# Side-chain replacements in a nanobody against MsrA

The starting design was a nanobody modelled against peptide methionine sulfoxide reductase MsrA, an enzyme that repairs oxidized methionine. Its CDR3 lay along a target strand, while CDR1, CDR2 and part of the framework met neighboring loops.

Target sequence: MKKEAYFAAGCFWGVEYHFQQQEGVLGAISGYMGGVTPHPSYKEVCSGLTGHLETVKVEYDDEVIDFLTLLKLFFEIHDFTQTNGQGPDIGSQYLSAVFYNNEEEKQHCKDTIEMLNAKGYEVATSLISAHNTPFFEAEEYHQDYYFKHNKIPYCHTRKPIF

Starting nanobody: QVQLVESGGGLVQAGGSLRLSCAASGFTFSTNVYGWYRQAPGKQRELVAAINPDGGTLYADFVKGRFTISRGNAKNTVYLQMNSLSVEDTAVYYCATAVIRIRGTGGEFYWGQGTQVTVSS

The predicted pose of the binder on its target:
Amino acid sequence: MKKEAYFAAGCFWGVEYHFQQQEGVLGAISGYMGGVTPHPSYKEVCSGLTGHLETVKVEYDDEVIDFLTLLKLFFEIHDFTQTNGQGPDIGSQYLSAVFYNNEEEKQHCKDTIEMLNAKGYEVATSLISAHNTPFFEAEEYHQDYYFKHNKIPYCHTRKPIF
Amino acid sequence: QVQLVESGGGLVQAGGSLRLSCAASGFTFSTNVYGWYRQAPGKQRELVAAINPDGGTLYADFVKGRFTISRGNAKNTVYLQMNSLSVEDTAVYYCATAVIRIRGTGGEFYWGQGTQVTVSS
Repeated sequence: MKKEAYFAAGCFWGVEYHFQQQEGVLGAISGYMGGVTPHPSYKEVCSGLTGHLETVKVEYDDEVIDFLTLLKLFFEIHDFTQTNGQGPDIGSQYLSAVFYNNEEEKQHCKDTIEMLNAKGYEVATSLISAHNTPFFEAEEYHQDYYFKHNKIPYCHTRKPIF
Repeated sequence: QVQLVESGGGLVQAGGSLRLSCAASGFTFSTNVYGWYRQAPGKQRELVAAINPDGGTLYADFVKGRFTISRGNAKNTVYLQMNSLSVEDTAVYYCATAVIRIRGTGGEFYWGQGTQVTVSS
């Protein structure tokens, strides 16, 4: 069955790239979520005036890959302990968050965060309900950025921790 | 419990002014971004203005310098001063915020119930 998951882990170019590499992911769409402005432009989001986070919508086949596997990848591709951005990218639009669709996703997030905290991390990731929180697709230029430019993400290097 | 309560709407003649208020409770007021929206009959809800914790503001193009969003942290209240009103400004005005809790759960987008603004010619 086709499912959707929403992950914010800093610059969505690198996040999008990593999810697109996973078997069972049907698509990864860069966009904006969690703010107070509808249909924001990239420039508006980067101003810090909208409250939106750079977010990737991951479409996946739940018969091939599950939410927990995607969630573990999410934590492995960014510094989830940073509270003011992601690496050199400073600003609220780069904060770490998961927008959960249901109680099962929420519980997976809470359990995984507890495990990481028990390992000595100070997990800063916010858990936000996707209910009544619209996702706005980013401009076409931002989609598939690393593929279009034949590049590999610099800032989102995967580090196994599970 | 998160609540947003708008007030200050009413009937005003074209060219007049109104000041809308949005009282917020049930979360930390000072760290959130707030927006004012409006919805005219038969139209989609549209952003009017937004304000961030640092006092930075954003306005829709149709505002054309006539409206000012501000925040009163001591009163947990967001304001919209509306000047030079025209019939086209007639709408229900809503306050909105997204509550995001770092290291927390239960962030969500919240709307107030709205306050009617009616501009007569």

Residues are numbered sequentially along each chain, not by an antibody convention. All structures and binding outcomes here were predicted by computer rather than measured.

In CDR3, the backbone from Arg101 to Gly107 formed hydrogen bonds with target Ala124, Ser126, Leu127 and Ser129. On either side, binder Ile100 rested against target Ile128, and binder Phe109 against target Gly35 and Val36.

In CDR1, Val33 met target Val36, Thr50 and Gly51, while framework residues Tyr37 and Leu47 covered the target stretch from Val36 to Pro38. In CDR2, Asn52 and Leu58 both contacted target Leu49, and Asn52 also hydrogen-bonded to the backbone of target Gly48.

Each variant was compared with the baseline, meaning the best design up to that point.

## G56T

Replacing Gly56 in CDR2 with threonine was disfavored by the calculation. The glycine had only grazed target Leu49, and the variant could not be placed reliably, so its contacts were unknown. Glycine allows backbone angles that are difficult for a branched residue, which may have mattered in this loop.

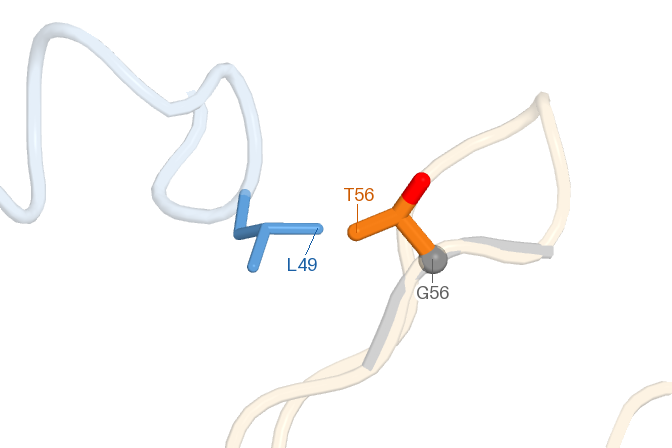
G56T overlaid on the baseline pose near target Leu49, with the old residue in gray, the new side chain in orange and the target in blue. These views use one predicted model apiece and draw its polar contacts as dashes; the text follows the consensus of the predictions, so the two can differ.

## T105S

The CDR3 variant T105S was predicted to bind worse. Thr105 had rested against target Lys106 and Leu127. Serine keeps the hydroxyl but lacks the methyl group, so a loss of nonpolar contact was plausible, although no dependable pose was available to check this.

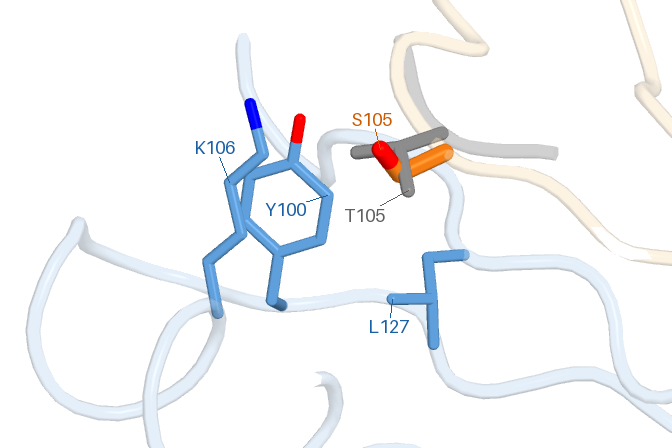
T105S with target Tyr100, Lys106 and Leu127.

## G56S

Serine in place of binder Gly56 was computed to be unfavorable. The pose was uncertain, leaving the fate of the faint contact with target Leu49 unknown. Because serine is small and unbranched, threonine's branching could not be the whole explanation at this position.

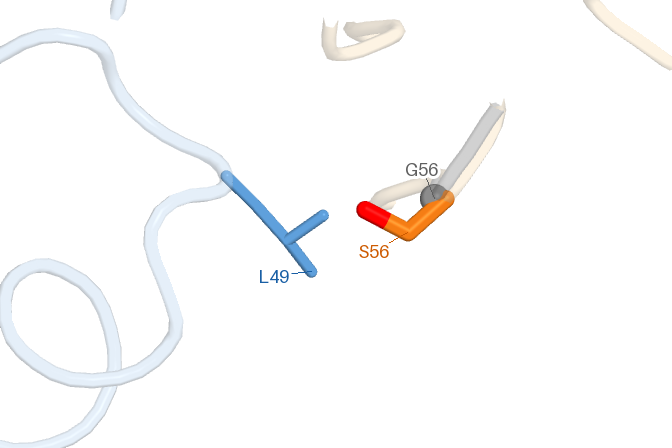
G56S superimposed on the baseline pose beside target Leu49.

## A50L

The CDR2 replacement A50L was predicted to weaken binding. Ala50 had sat just within reach of target Val36, Thr37 and Leu49. Such light contact can suggest a cavity to fill, but the leucine variant had no trustworthy pose, and there may have been room for little more than a methyl group.

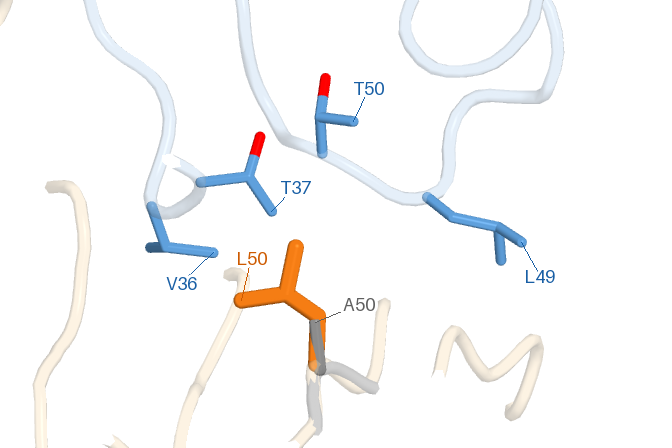
A50L laid onto the baseline pose among target Val36, Thr37, Leu49 and Thr50.

## L58M

The calculation disfavored L58M in CDR2. Leu58 had lain against target Glu44 and Leu49, whereas the methionine variant could not be positioned with confidence. Both side chains are hydrophobic, so leucine's compact, branched shape may have counted as well as its nonpolar character.

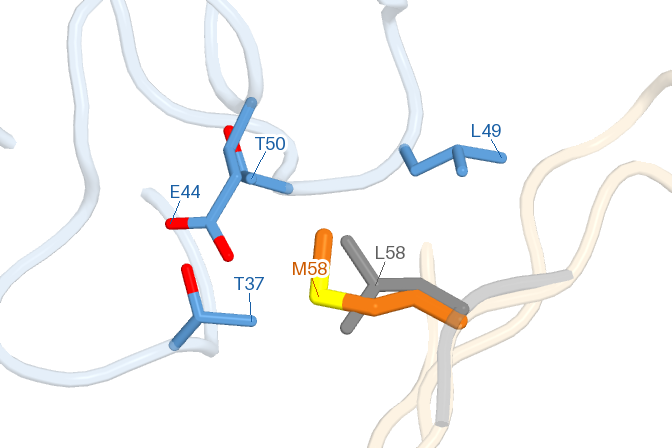
L58M with target Thr37, Glu44, Leu49 and Thr50.

## R101E

With the charge reversal R101E in CDR3, the nanobody was predicted to bind better, and this variant became the baseline. Arginine and glutamate both made a backbone hydrogen bond to target Ser126, so the direct contacts did not explain the gain.

Nearby, the backbone bond to target Leu127 passed from binder Gly106 to Gly107, and binder Thr105 exchanged its packing against target Lys106 for a backbone hydrogen bond. Binder Tyr37 lost its packing against target Val36. The new charge may have helped CDR3 settle differently along the strand.

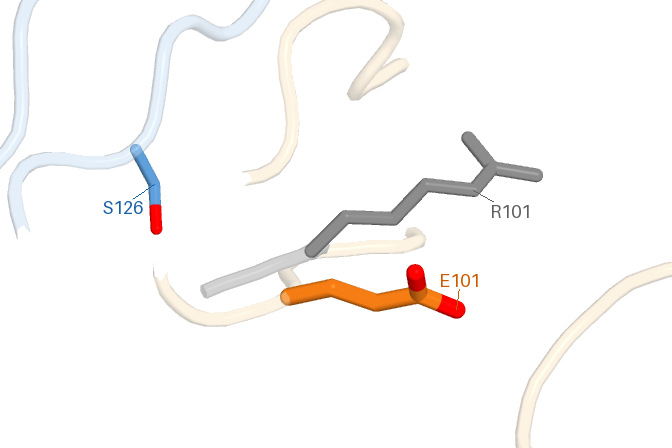
R101E beside target Ser126.

## R103G

Replacing Arg103 in CDR3 with glycine was computed to be favorable, and it was carried forward with R101E. The arginine had formed a salt bridge with target Glu122, hydrogen-bonded to the backbone of target Val123 and leaned on target Ala124. Glycine kept only the backbone-to-backbone bond with Ala124.

The variant thus improved while giving up contacts. Perhaps glycine eased the loop's conformation, or the salt bridge had not repaid the cost of immobilizing and desolvating a long, charged side chain.

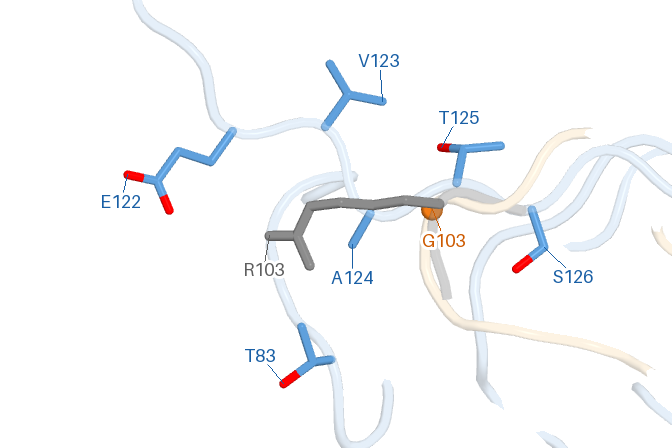
R103G with target Thr83 and the stretch from Glu122 to Ser126.

## A50K

The CDR2 variant A50K was predicted to bind far worse than the new baseline. Alanine had lightly brushed target Val36, Thr37 and Leu49, and no reliable pose emerged with lysine. As with leucine, crowding was a likely cause, possibly compounded by placing a charge among uncharged neighbors.

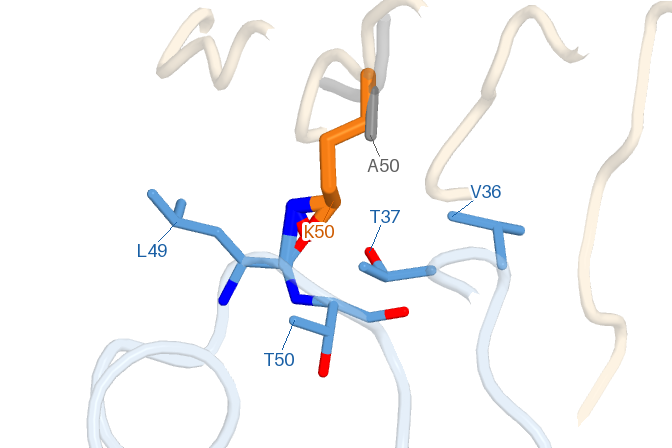
A50K with target Val36, Thr37, Leu49 and Thr50.

## G107S

G107S in CDR3 was strongly disfavored by the calculation. In the baseline, Gly107 joined its backbone to those of target Leu127 and Ser129 through hydrogen bonds. The serine variant's placement was uncertain, but so close an approach between main chains may have required glycine's small size or conformational freedom.

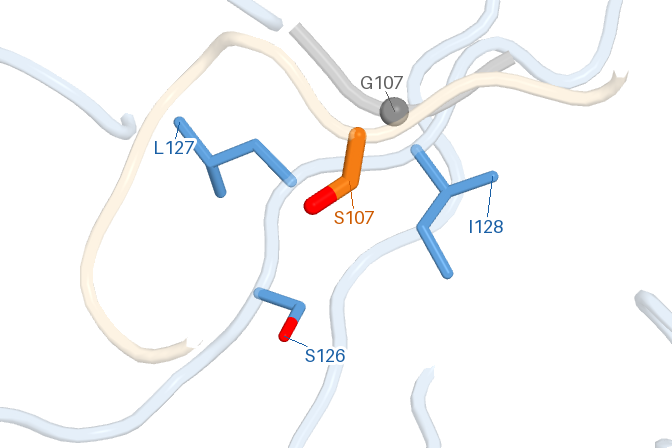
G107S alongside target Ser126, Leu127 and Ile128.

## A98R

Arginine in place of Ala98 in CDR3 was predicted to weaken binding. Alanine had only skimmed target Gly34 and Val36. Arginine reached target Gly34, Ile128 and Thr133, forming a hydrogen bond with the last, and binder Ile102 gained contact with target Leu95.

However, binder Gly107 lost its backbone bonds to target Leu127 and Ser129, with Gly106 taking over only the former. Accommodating the long side chain may have shifted CDR3 out of its preferred pairing.

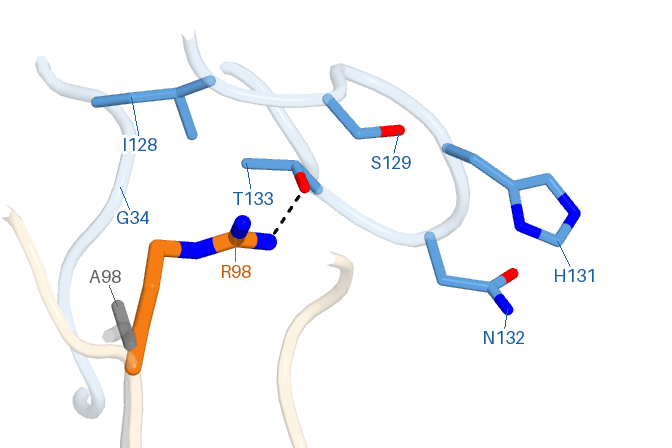
A98R with target Gly34, Ile128, Ser129, His131, Asn132 and Thr133.

## G56N

The CDR2 replacement G56N was computed to be unfavorable. Asparagine made fuller contact with target Leu49 than glycine had, so the contacts did not account for the result. With threonine and serine also disfavored, the simplest inference was that this loop position was better suited to having no side chain.

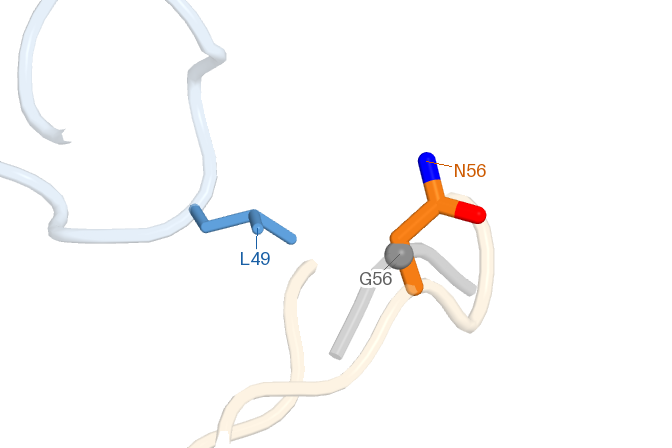
G56N next to target Leu49.

## A96W

Binding was predicted to be much weaker with A96W, at the base of CDR3. Ala96 had made marginal contact with target Val36, and the tryptophan variant yielded no credible arrangement of the complex. The large indole ring may have obstructed the target loop or disturbed the nanobody's own packing.

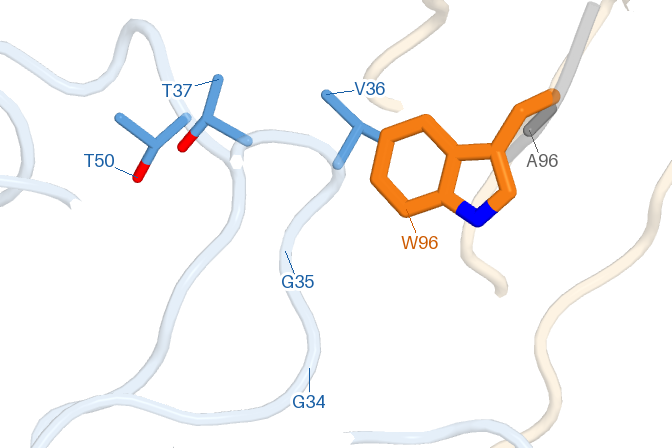
A96W overlaid on the baseline pose with target Gly34, Gly35, Val36, Thr37 and Thr50.

## F109P

The variant with proline in place of Phe109 in CDR3 was predicted to bind worse. Phenylalanine had covered target Val36, whereas proline met target Gly34. Binder Ile100 moved from target Ile128 to Leu53, and binder Val33 gained contact with target Leu49.

As in A98R, binder Gly107 lost its bonds to the target strand while Gly106 bonded to target Leu127. Both the missing aromatic ring and the altered pairing could have contributed.

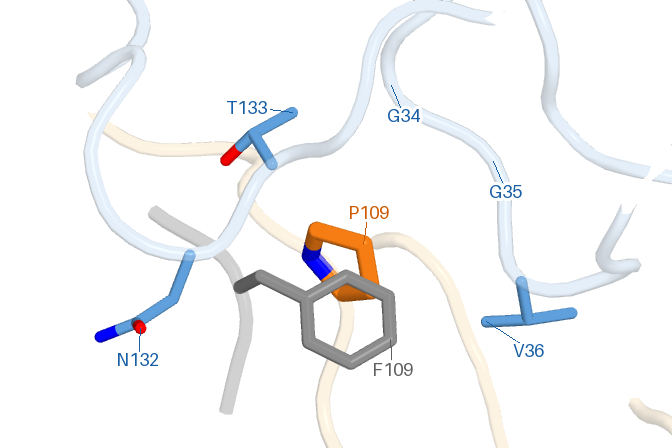
F109P with target Gly34, Gly35, Val36, Asn132 and Thr133.

## F109T

At the same binder position, F109T was computed to be highly unfavorable. Threonine formed a hydrogen bond with target Thr133 but gave up the packing against target Val36, and binder Asn52 lost packing against target Gly48. Since neither proline nor threonine preserved the Val36 contact, a large nonpolar surface appeared valuable here.

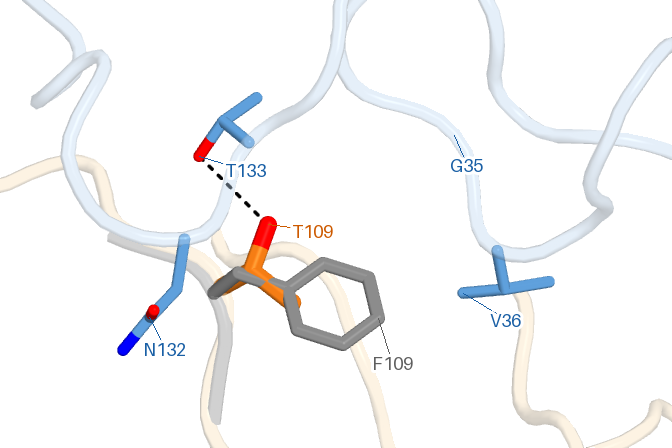
F109T with target Gly35, Val36, Asn132 and Thr133.

## L58H

The calculation strongly disfavored histidine in place of Leu58 in CDR2. Leucine had rested on target Leu49 in the baseline, while histidine contacted target Thr37 instead. Together with the methionine result, this suggested a leucine-to-leucine fit that neither a polar ring nor a flexible chain reproduced.

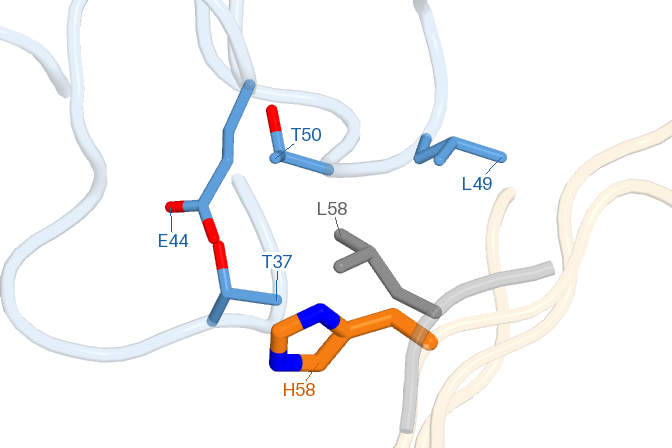
L58H with target Thr37, Glu44, Leu49 and Thr50.

## Y34L

The CDR1 replacement Y34L was predicted to strengthen binding and was kept. Tyrosine and leucine each made only glancing contact with target Val36. The differences appeared in CDR3, where Ala98 gained contact with target Gly35, and Ile100 with target Gly34 and Leu53. The effect was probably indirect, with the smaller side chain letting CDR3 sit closer to the target.

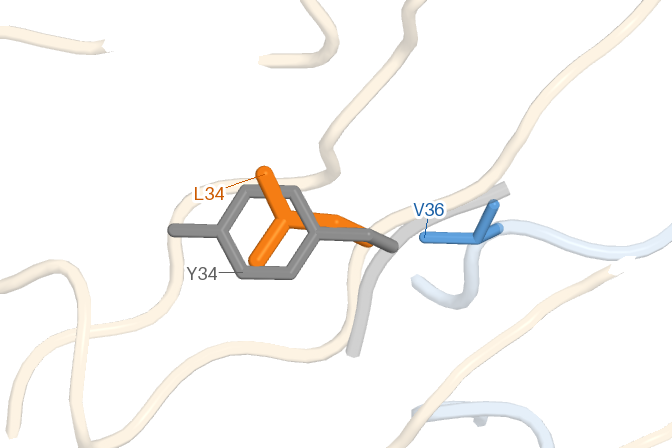
Y34L near target Val36.

## The final design

The best design combined R101E, R103G and Y34L. It was predicted to bind far better than the starting nanobody, and its interface was modelled with confidence.

Final nanobody: QVQLVESGGGLVQAGGSLRLSCAASGFTFSTNVLGWYRQAPGKQRELVAAINPDGGTLYADFVKGRFTISRGNAKNTVYLQMNSLSVEDTAVYYCATAVIEIGGTGGEFYWGQGTQVTVSS

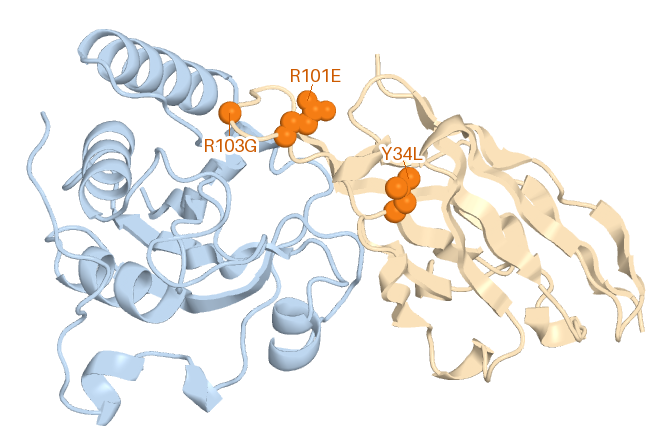
The whole final complex, with the target in pale blue, the binder in pale orange and the replacements Y34L, R101E and R103G as orange spheres.

## What this target wants from a binder

The predictions favored a CDR3 that followed the target from Ala124 to Ser129 through backbone hydrogen bonds, made by binder Glu101, Gly103, Gly104 and Gly107. Glycine was preferred to arginine at binder position 103 and to serine at 107, glutamate to arginine at 101, and threonine to serine at 105.

Around that pairing, they favored well-fitted nonpolar side chains: binder Val33 and Phe109 on target Val36, binder Leu58 on target Leu49, and binder Ile100 against target Gly34, Leu53 and Ile128. Leucine at binder position 34 seemed to support this packing. Binder Tyr37 and Asn52 supplied hydrogen bonds to the target backbone, although they, like Val33 and Ile100, were never varied.

The calculations disfavored bulk at binder Ala50, Ala96 and Ala98, and every side chain tried at Gly56. They also disfavored variants that gained a side-chain hydrogen bond while losing backbone pairing or nonpolar contact. Overall, the predictions favored keeping the small residues small, the hydrophobic contacts intact and the CDR3 backbone close to the target strand.